# Designing a minibinder for a lysyl-tRNA synthetase

This site on lysyl-tRNA synthetase from Rhodococcus wratislaviensis posed a mixed chemical problem: leucines and aromatic rings lay beside an aspartate-rich loop and several lysines. A binder had to cover nonpolar surface without leaving those charges deprived of water or partners.

Target sequence: MPKQTIVQYLDDLDGAELPDTTEPVLLGYEGTTYKLYLSDANQKKLATAVEKFIKDAETVSPAPARAGAVGSKSDAQNLVEQKGHTFAEVKKWALDKGTFKTAKGEPISDTAPRLSSEVWEQFADEHNL

Starting binder, a helical protein of 63 residues: GPYADAKPILDIARMIVANVKKTGSQFLKRKGLILFNIFEHLIKGAPDALRELRDLKRIVENA

Predicted structure:
């Protein structure tokens, strides 16, 4: 029997169970970007509560968090891991599928320390994420 | 005024306190304290609200 790990999303304000489709809200503060998992109602409460303090603020890109390069997780990886899938699970799936190649066109190693954003994106698509 | 502008932030802070005390959740406590630090920054221009927020933060820290 294959083993499956299911991750439960909990609301960061009240601990309520969230749908497995919940996308995190990103909150930047003093150079750190936080993920918050919130119900729709709590997202609105937070947005409304802070609006008066940020309405005239300059917007900046969170460039270091969005770089996605060496040492960073891609948006797709973050989404897949947020839904409770582990790196080891996704790597095994990618190796079993056998269609993924490195930038050099070589098969992915079973000892690879990272997976390309393509792998994470296709995993998300096939699992309806 | 400045306090009135901060009131929705204080409402969320009170909700966090209530839920941490009700559940005893270390998860909610850790996430809540991150939000309290951010809220302190946002409302620093409202001294009465900031004092109230800091009192609420101490309750969470000791829960």
């Amino acid at each position: 029997m294959p083993k499956q790990t299911i991750v439960q999303y909990l609301d960061d304000l009240d601990g309520a169970e969230l749908p497995d489709t919940t996308e995190p809200v990103l909150l930047g503060y003093e150079g750190t970007t936080y993920k918050l998992y919130l119900s729709d109602a709590n997202q609105k409460k937070l947005a409304t509560a802070v609006e008066k303090f940020i309405k005239d603020a300059e917007t900046v890109s969170p460039a270091p968090a969005r770089a996605g390069a060496v040492g960073s997780k891609s948006d797709a990886q973050n989404l897949v891991e947020q839904k409770g899938h582990t790196f080891a699970e996704v790597k095994k799936w990618a190796l079993d599928k056998g269609t993924f190649k490195t930038a050099k066109g070589e098969p992915i190693s079973d000892t690879a320390p990272r997976l390309s954003s393509e792998v994470w994106e296709q995993f998300a698509d096939e699992h309806n994420l | 005024g400045p306090y009135a502008d901060a009131k929705p932030i204080l409402d969320i802070a009170r909700m966090i306190v209530a839920n941490v005390k009700k559940t005893g959740s270390q998860f909610l406590k850790r996430k809540g304290l991150i939000l309290f630090n951010i809220f302190e920054h946002l409302i620093k221009g409202a001294p009465d609200a900031l004092r109230e927020l800091r009192d609420l933060k101490r309750i969470v820290e000791n829960a």

All structures and binding effects here came from computational prediction, not laboratory measurement. Each design added binder mutations to the working design, meaning the best so far, and was compared with it. Residues are the binder's unless assigned to the target.

1. The mutations p.Gly1Ser and p.Phe27Ser replaced a glycine without stable contacts and a ring lying against target Leu10 and Asp12. Predicted binding rose, and this became the working design. Neither serine held a contact, although Met15 gained target Lys45 and Asn19 gained target Leu13. Other contacts vanished, leaving the improvement unexplained.

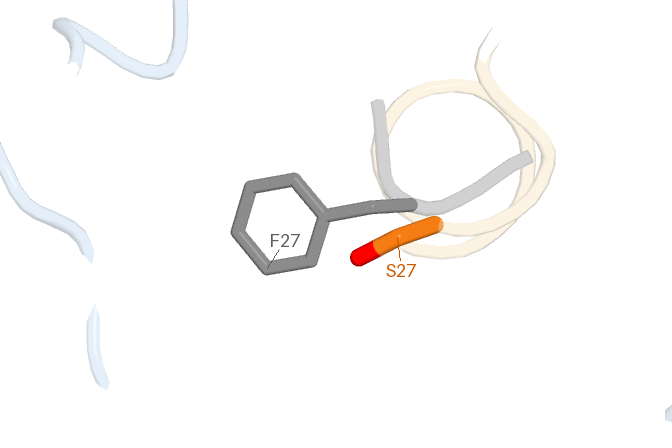
The p.Phe27Ser site, old binder overlaid on the new pose, with the old side chain gray, the new orange, and no target residue (blue in other close-ups) near enough to draw. Each close-up shows one of several predicted models, with close polar atoms joined by dashes; the text counts only contacts that most of the models share.

2. Next, p.Ala4Glu and p.Gln26Pro altered positions in helices 1 and 2 that lacked lasting target contacts. The modelled variant seemed no different as a binder. Neither replacement engaged the target, which probably explained the indifference.

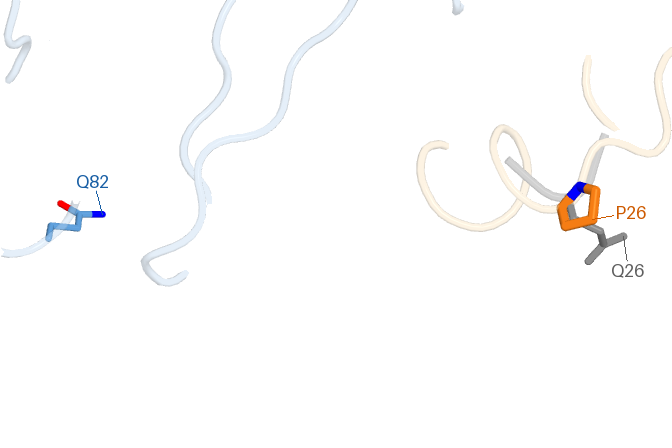
The p.Gln26Pro site with target Gln82.

3. Before p.Lys22Gln and p.Leu35Asn, Lys22 hydrogen-bonded to the backbone of target Asp14, and Leu35 grazed target Leu13, Leu27 and Leu36. Calculations indicated that the pair strongly disfavored complex formation. Gln22 lost the bond, while Asn35 put an amide among leucines; either could have been costly.

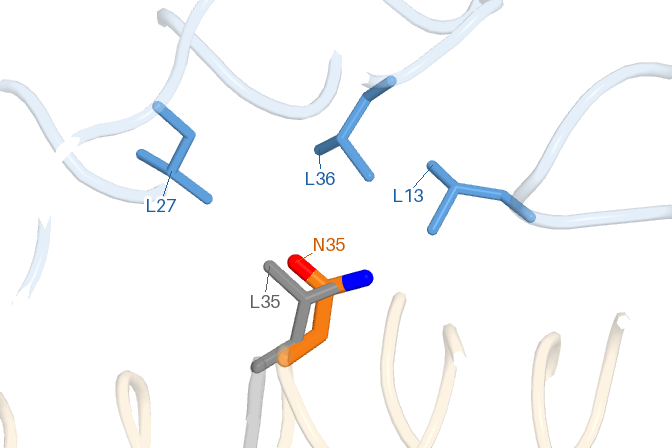
The p.Leu35Asn site with target Leu13, Leu27 and Leu36.

4. The pair p.Ile16Phe and p.Leu42Val changed residues resting, respectively, on target Leu13 and on target Val50 and Phe53. The predicted direction for binding was downward. Phe16 added target Asp12, but Val42 lost target Val50, so thinner nonpolar packing may have contributed.

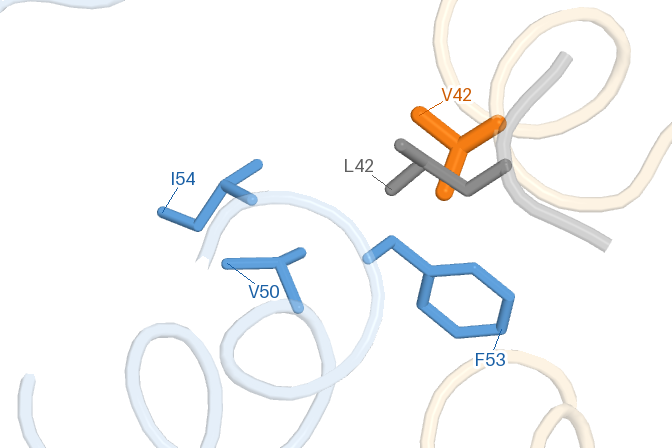
The p.Leu42Val site with target Val50, Phe53 and Ile54.

5. In helix 2, p.Lys31Gly and p.Phe39Trp replaced a lysine salt-bridged to target Asp12 and a ring against target Leu46. Binding dropped, per the model. Trp39 kept its partner, whereas Gly31 had none. Losing the charge pair, or loosening the helix with glycine, was a plausible cause.

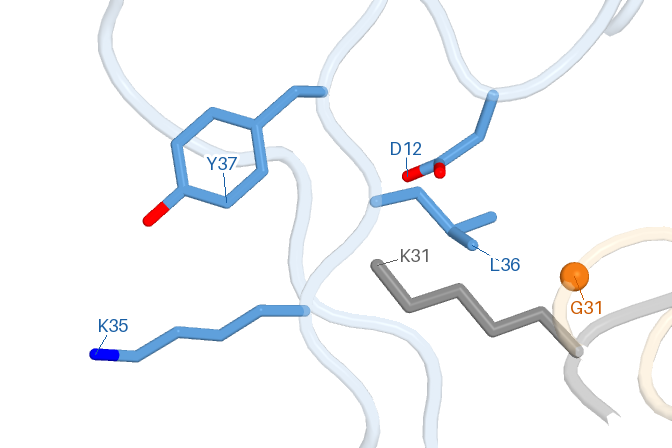
The p.Lys31Gly site with target Asp12, Lys35, Leu36 and Tyr37.

6. Before p.Asn19Asp and p.Leu28Lys, Asn19 touched target Leu13 and Asp14, hydrogen-bonding to the former's backbone, and Leu28 touched target Asp12. The modelled variant seemed to bind about equally well. Asp19 kept only target Asp14, and Lys28 skimmed the acidic loop. A new hydrogen bond from His41 to target Tyr29 perhaps compensated.

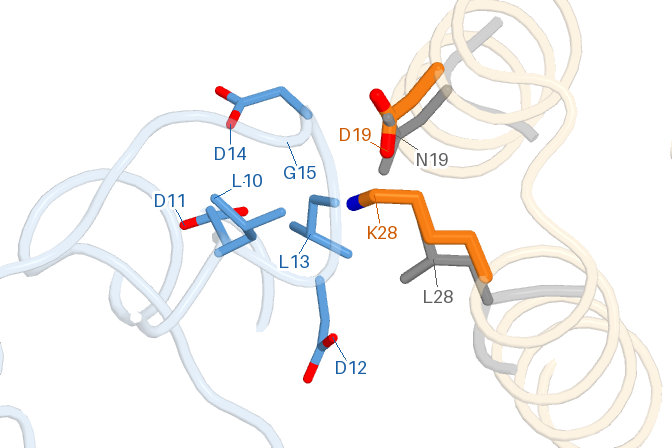
The p.Asn19Asp and p.Leu28Lys sites with target Leu10 through Gly15.

7. In helix 1, p.Pro8Val and p.Asn19His changed the proline against target Ala49 and the asparagine against target Leu13 and Asp14. Calculations indicated that complex formation was strongly disfavored. No reliable pose emerged, so contacts could not explain why.

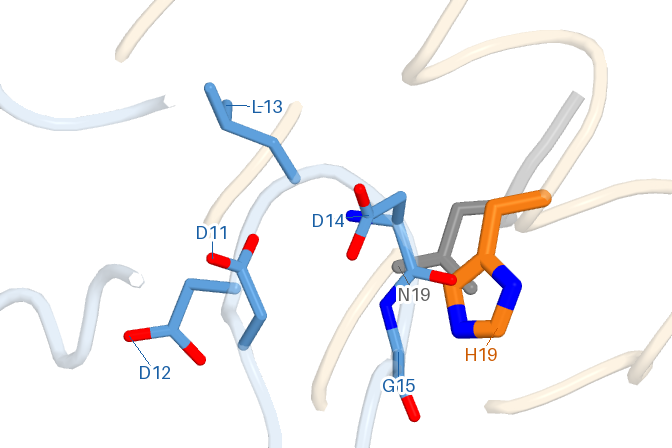
The p.Asn19His site with target Asp11 through Gly15.

8. The mutations p.Gln26Pro and p.Gly45Asp affected a helix 2 position and a loop position, both without persistent target contacts. Predicted binding showed no clear movement. Both new residues also stayed unengaged, suggesting tolerant positions.

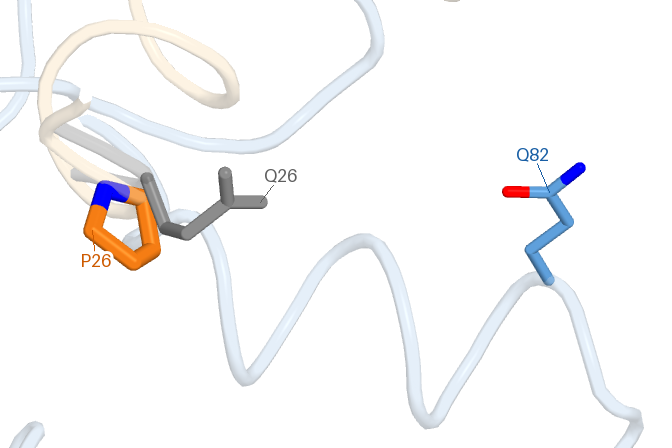
The p.Gln26Pro site in this design, with target Gln82.

9. With p.Leu28Met and p.Leu35Tyr, two leucines changed: one against target Asp12, the other just reaching target Leu13, Leu27 and Leu36. Binding rose, per the model, and both mutations entered the working design. Met28 kept its partner, while Tyr35 pressed against target Leu13 and Leu36 and hydrogen-bonded to target Asp12. A ring tipped with a hydroxyl plausibly suited this boundary between nonpolar and charged surface.

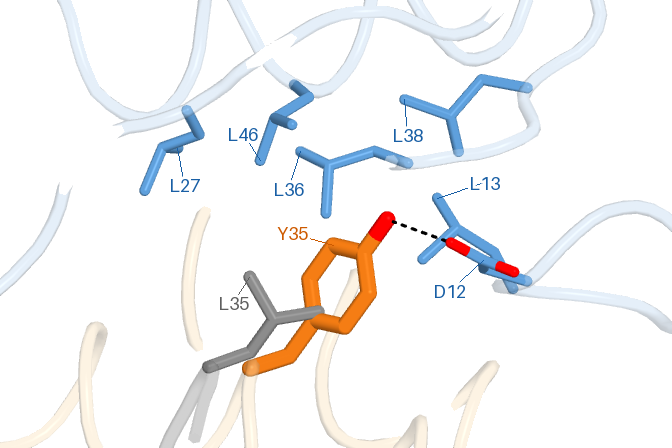
The p.Leu35Tyr site with target Asp12, Leu13, Leu27 and Leu36.

10. Before p.Ile9Val and p.Ile12Met, Ile9 lay against target Ala49 and Phe53, and Ile12 against target Leu13, Lys45 and Leu46. The modelled variant seemed a weaker binder. Met12 added target Ala49, but Val9 scarcely reached its partners and Phe39 lost target Leu46, suggesting a disturbed nonpolar fit.

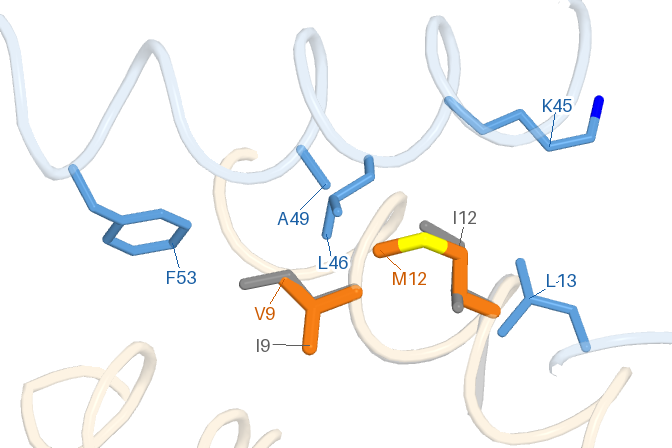
The p.Ile9Val and p.Ile12Met sites with target Leu13, Lys45, Leu46, Ala49 and Phe53.

11. The pair p.Asp5Glu and p.Tyr35Leu replaced an aspartate salt-bridged to target Lys52 and the tyrosine spanning target Asp12, Leu13 and Leu36. Calculations indicated that this disfavored complex formation. Glu5 touched its partner without the bridge, and Leu35 made only glancing contacts. Both lost polar interactions may have mattered.

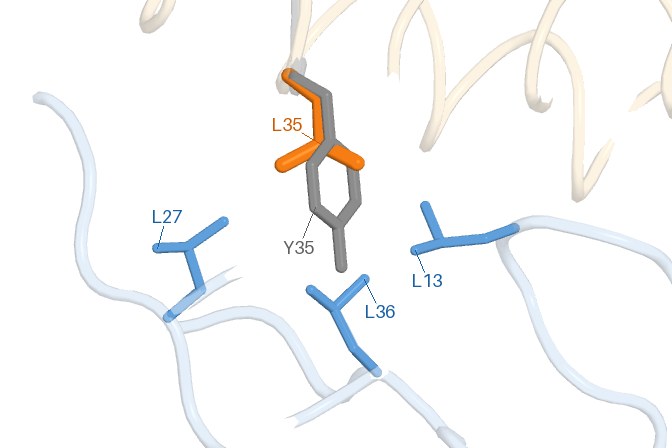
The p.Tyr35Leu site, old binder overlaid on the new pose, with target Leu13, Leu27 and Leu36.

12. Next, p.Lys22Tyr and p.Ile38Val changed a lysine now only brushing target Asp14 and an isoleucine against target Leu27 and Tyr29. Predicted binding stayed about level. Tyr22 found no steady partner, while Val38 retained target Tyr29, which was apparently enough.

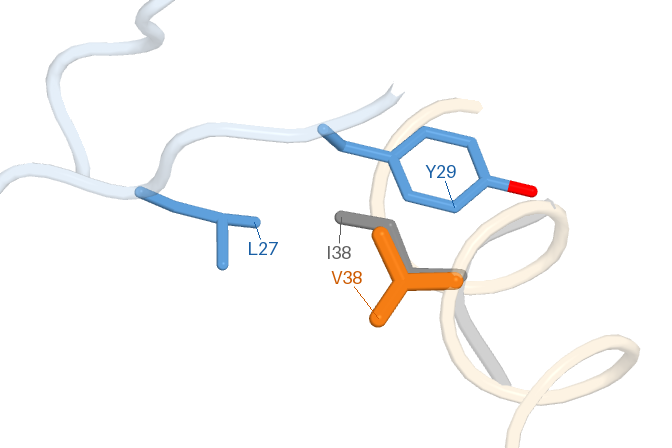
The p.Ile38Val site with target Leu27 and Tyr29.

13. Before p.Ile12Val and p.Met28Phe, Ile12 touched target Leu13, Lys45 and Leu46, and Met28 touched target Asp12. Modelled binding rose, making this the working design. Val12 gave up target Leu46, while Phe28 settled on target Leu10 and Gly15. Arg30 gained target Ala76 and Glu121, hydrogen-bonding to the latter's backbone. The broader interface probably helped, though neither mutation could be credited alone.

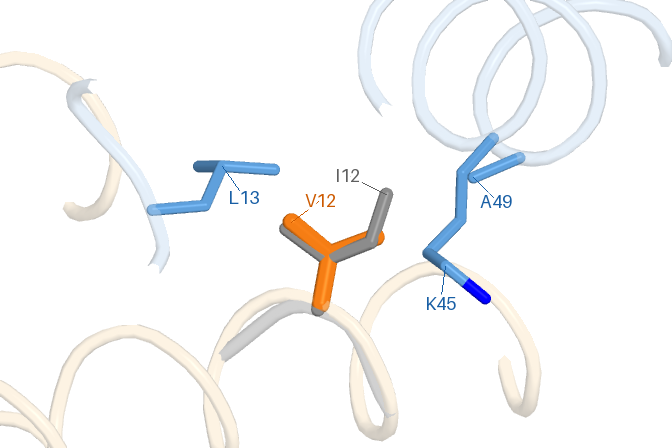
The p.Ile12Val site, old binder overlaid on the new pose, with target Leu13, Lys45 and Ala49.

14. The mutations p.Asn19Val and p.Ile34Asn replaced an asparagine against target Leu13 and Asp14 and an isoleucine against target Tyr34, Asp75 and Leu79. The modelled variant appeared to bind more weakly. Val19 kept both partners, but Asn34 kept only target Tyr34, and Arg30 lost its recent gains. A nonpolar residue 34 may have steadied that edge.

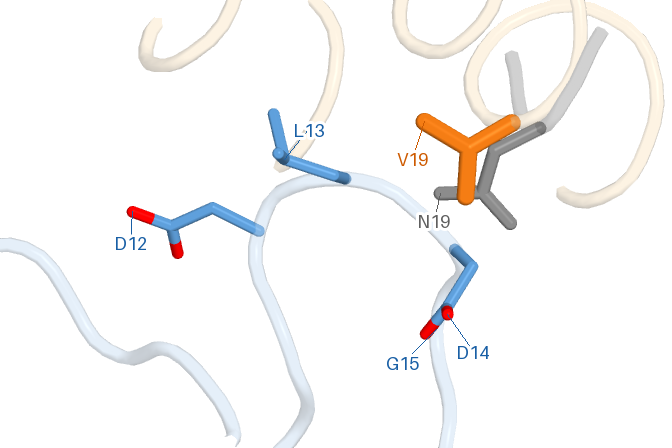
The p.Asn19Val site with target Asp12 through Gly15.

15. With p.Ile9Leu and p.Ile34Gln, two isoleucines changed: one on target Ala49 and Phe53, the other on target Tyr34, Asp75 and Leu79. Calculations indicated less favorable complex formation. Leu9 retained only target Phe53, Gln34 only target Tyr34, and Arg30 lost the same contacts, again suggesting that an amide fitted position 34 poorly.

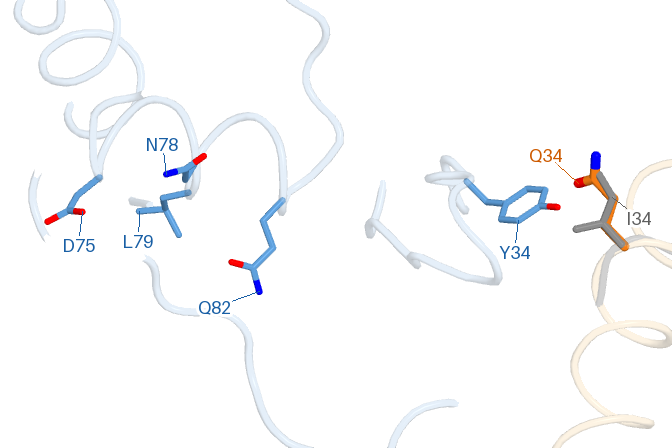
The p.Ile34Gln site with target Tyr34, Asp75 and Leu79.

16. Before p.Asn19Leu and p.Ile38Thr, Asn19 met target Leu13 and Asp14, and Ile38 met target Tyr29. The predicted direction for binding was steeply downward. With no dependable pose, the cause remained uncertain. Similarly sized valine had been tolerated at 38, hinting at threonine's polarity, but Leu19 could also have been responsible.

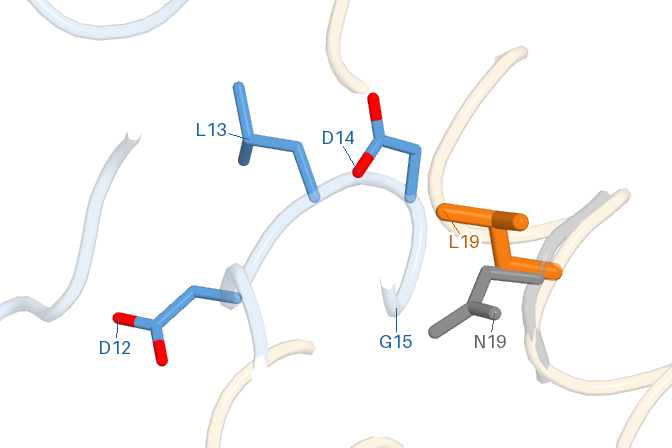
The p.Asn19Leu site, variant overlaid on the earlier pose, with target Asp12 through Gly15.

17. In helix 1, p.Ala6Met and p.Ile16Met replaced an alanine grazing target Phe53 and an isoleucine against target Leu13. Binding dropped sharply, per the model. Met16 kept its partner and Met6 reached target Lys52 and Phe53, but Leu42 lost target Val50 and Ile43 lost target Phe53. Added bulk perhaps displaced helix 2.

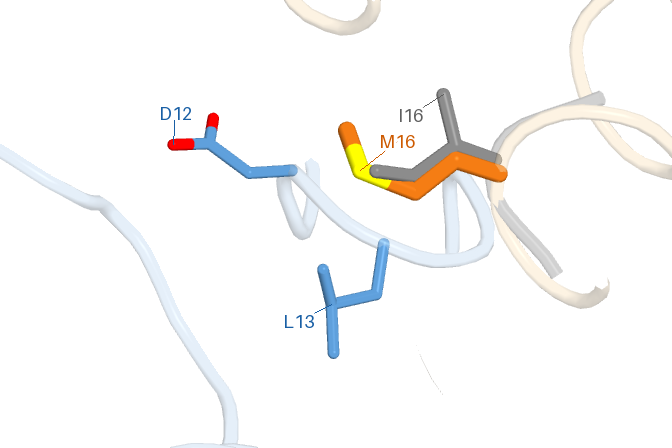
The p.Ile16Met site with target Asp12 and Leu13.

18. The pair p.Phe28Met and p.Phe39Asn replaced one ring on target Leu10 and Gly15 and another on target Leu46. The modelled variant seemed a far weaker binder and could not be placed reliably. Met28 had served in an earlier working design, making polar Asn39 the likelier cause.

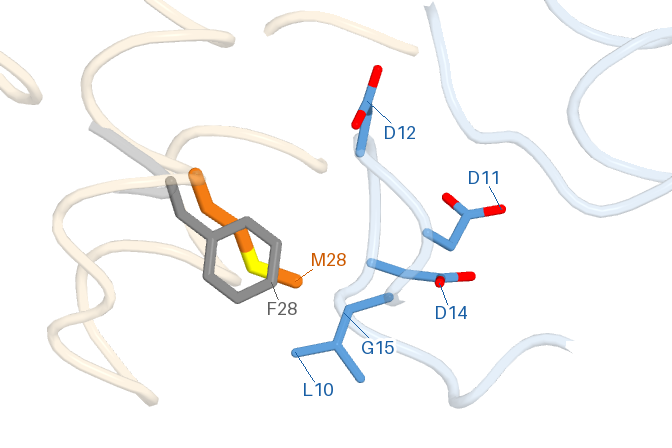
The p.Phe28Met site, variant overlaid on the earlier pose, with target Leu10, Asp12 and Gly15.

Design 13 was the best overall, with far better predicted binding than the start and a confidently modelled interface. It carried p.Gly1Ser, p.Ile12Val, p.Phe27Ser, p.Leu28Phe and p.Leu35Tyr.

Final sequence: SPYADAKPILDVARMIVANVKKTGSQSFKRKGLIYFNIFEHLIKGAPDALRELRDLKRIVENA

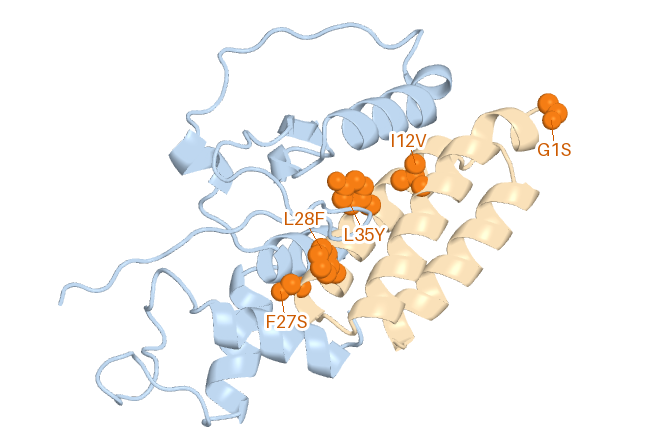
The final complex, target pale blue and binder pale orange, with side chains that differ from the start as orange spheres.

The predictions favored a nonpolar face spanning two helices: Ile9, Leu42 and Ile43 around target Phe53, Val12 and Ile16 on target Leu13, Phe39 on target Leu46, and isoleucine or valine at 38 on target Tyr29. At the acidic loop, they favored an aromatic residue 28, with positive Lys31 and hydroxyl-bearing Tyr35 both engaging target Asp12. Around the edges, the preferred design paired Asp5 with target Lys52, Arg30 with target Glu121 and Asp125, and nonpolar Ile34 with target Leu79.

The predictions argued against small or amide-bearing polar side chains at 34, 35, 38 and 39, glycine at 31, trimming 9 or 42, and longer side chains at 6 and 16. Because mutations always came in pairs, each single-position preference remained an inference.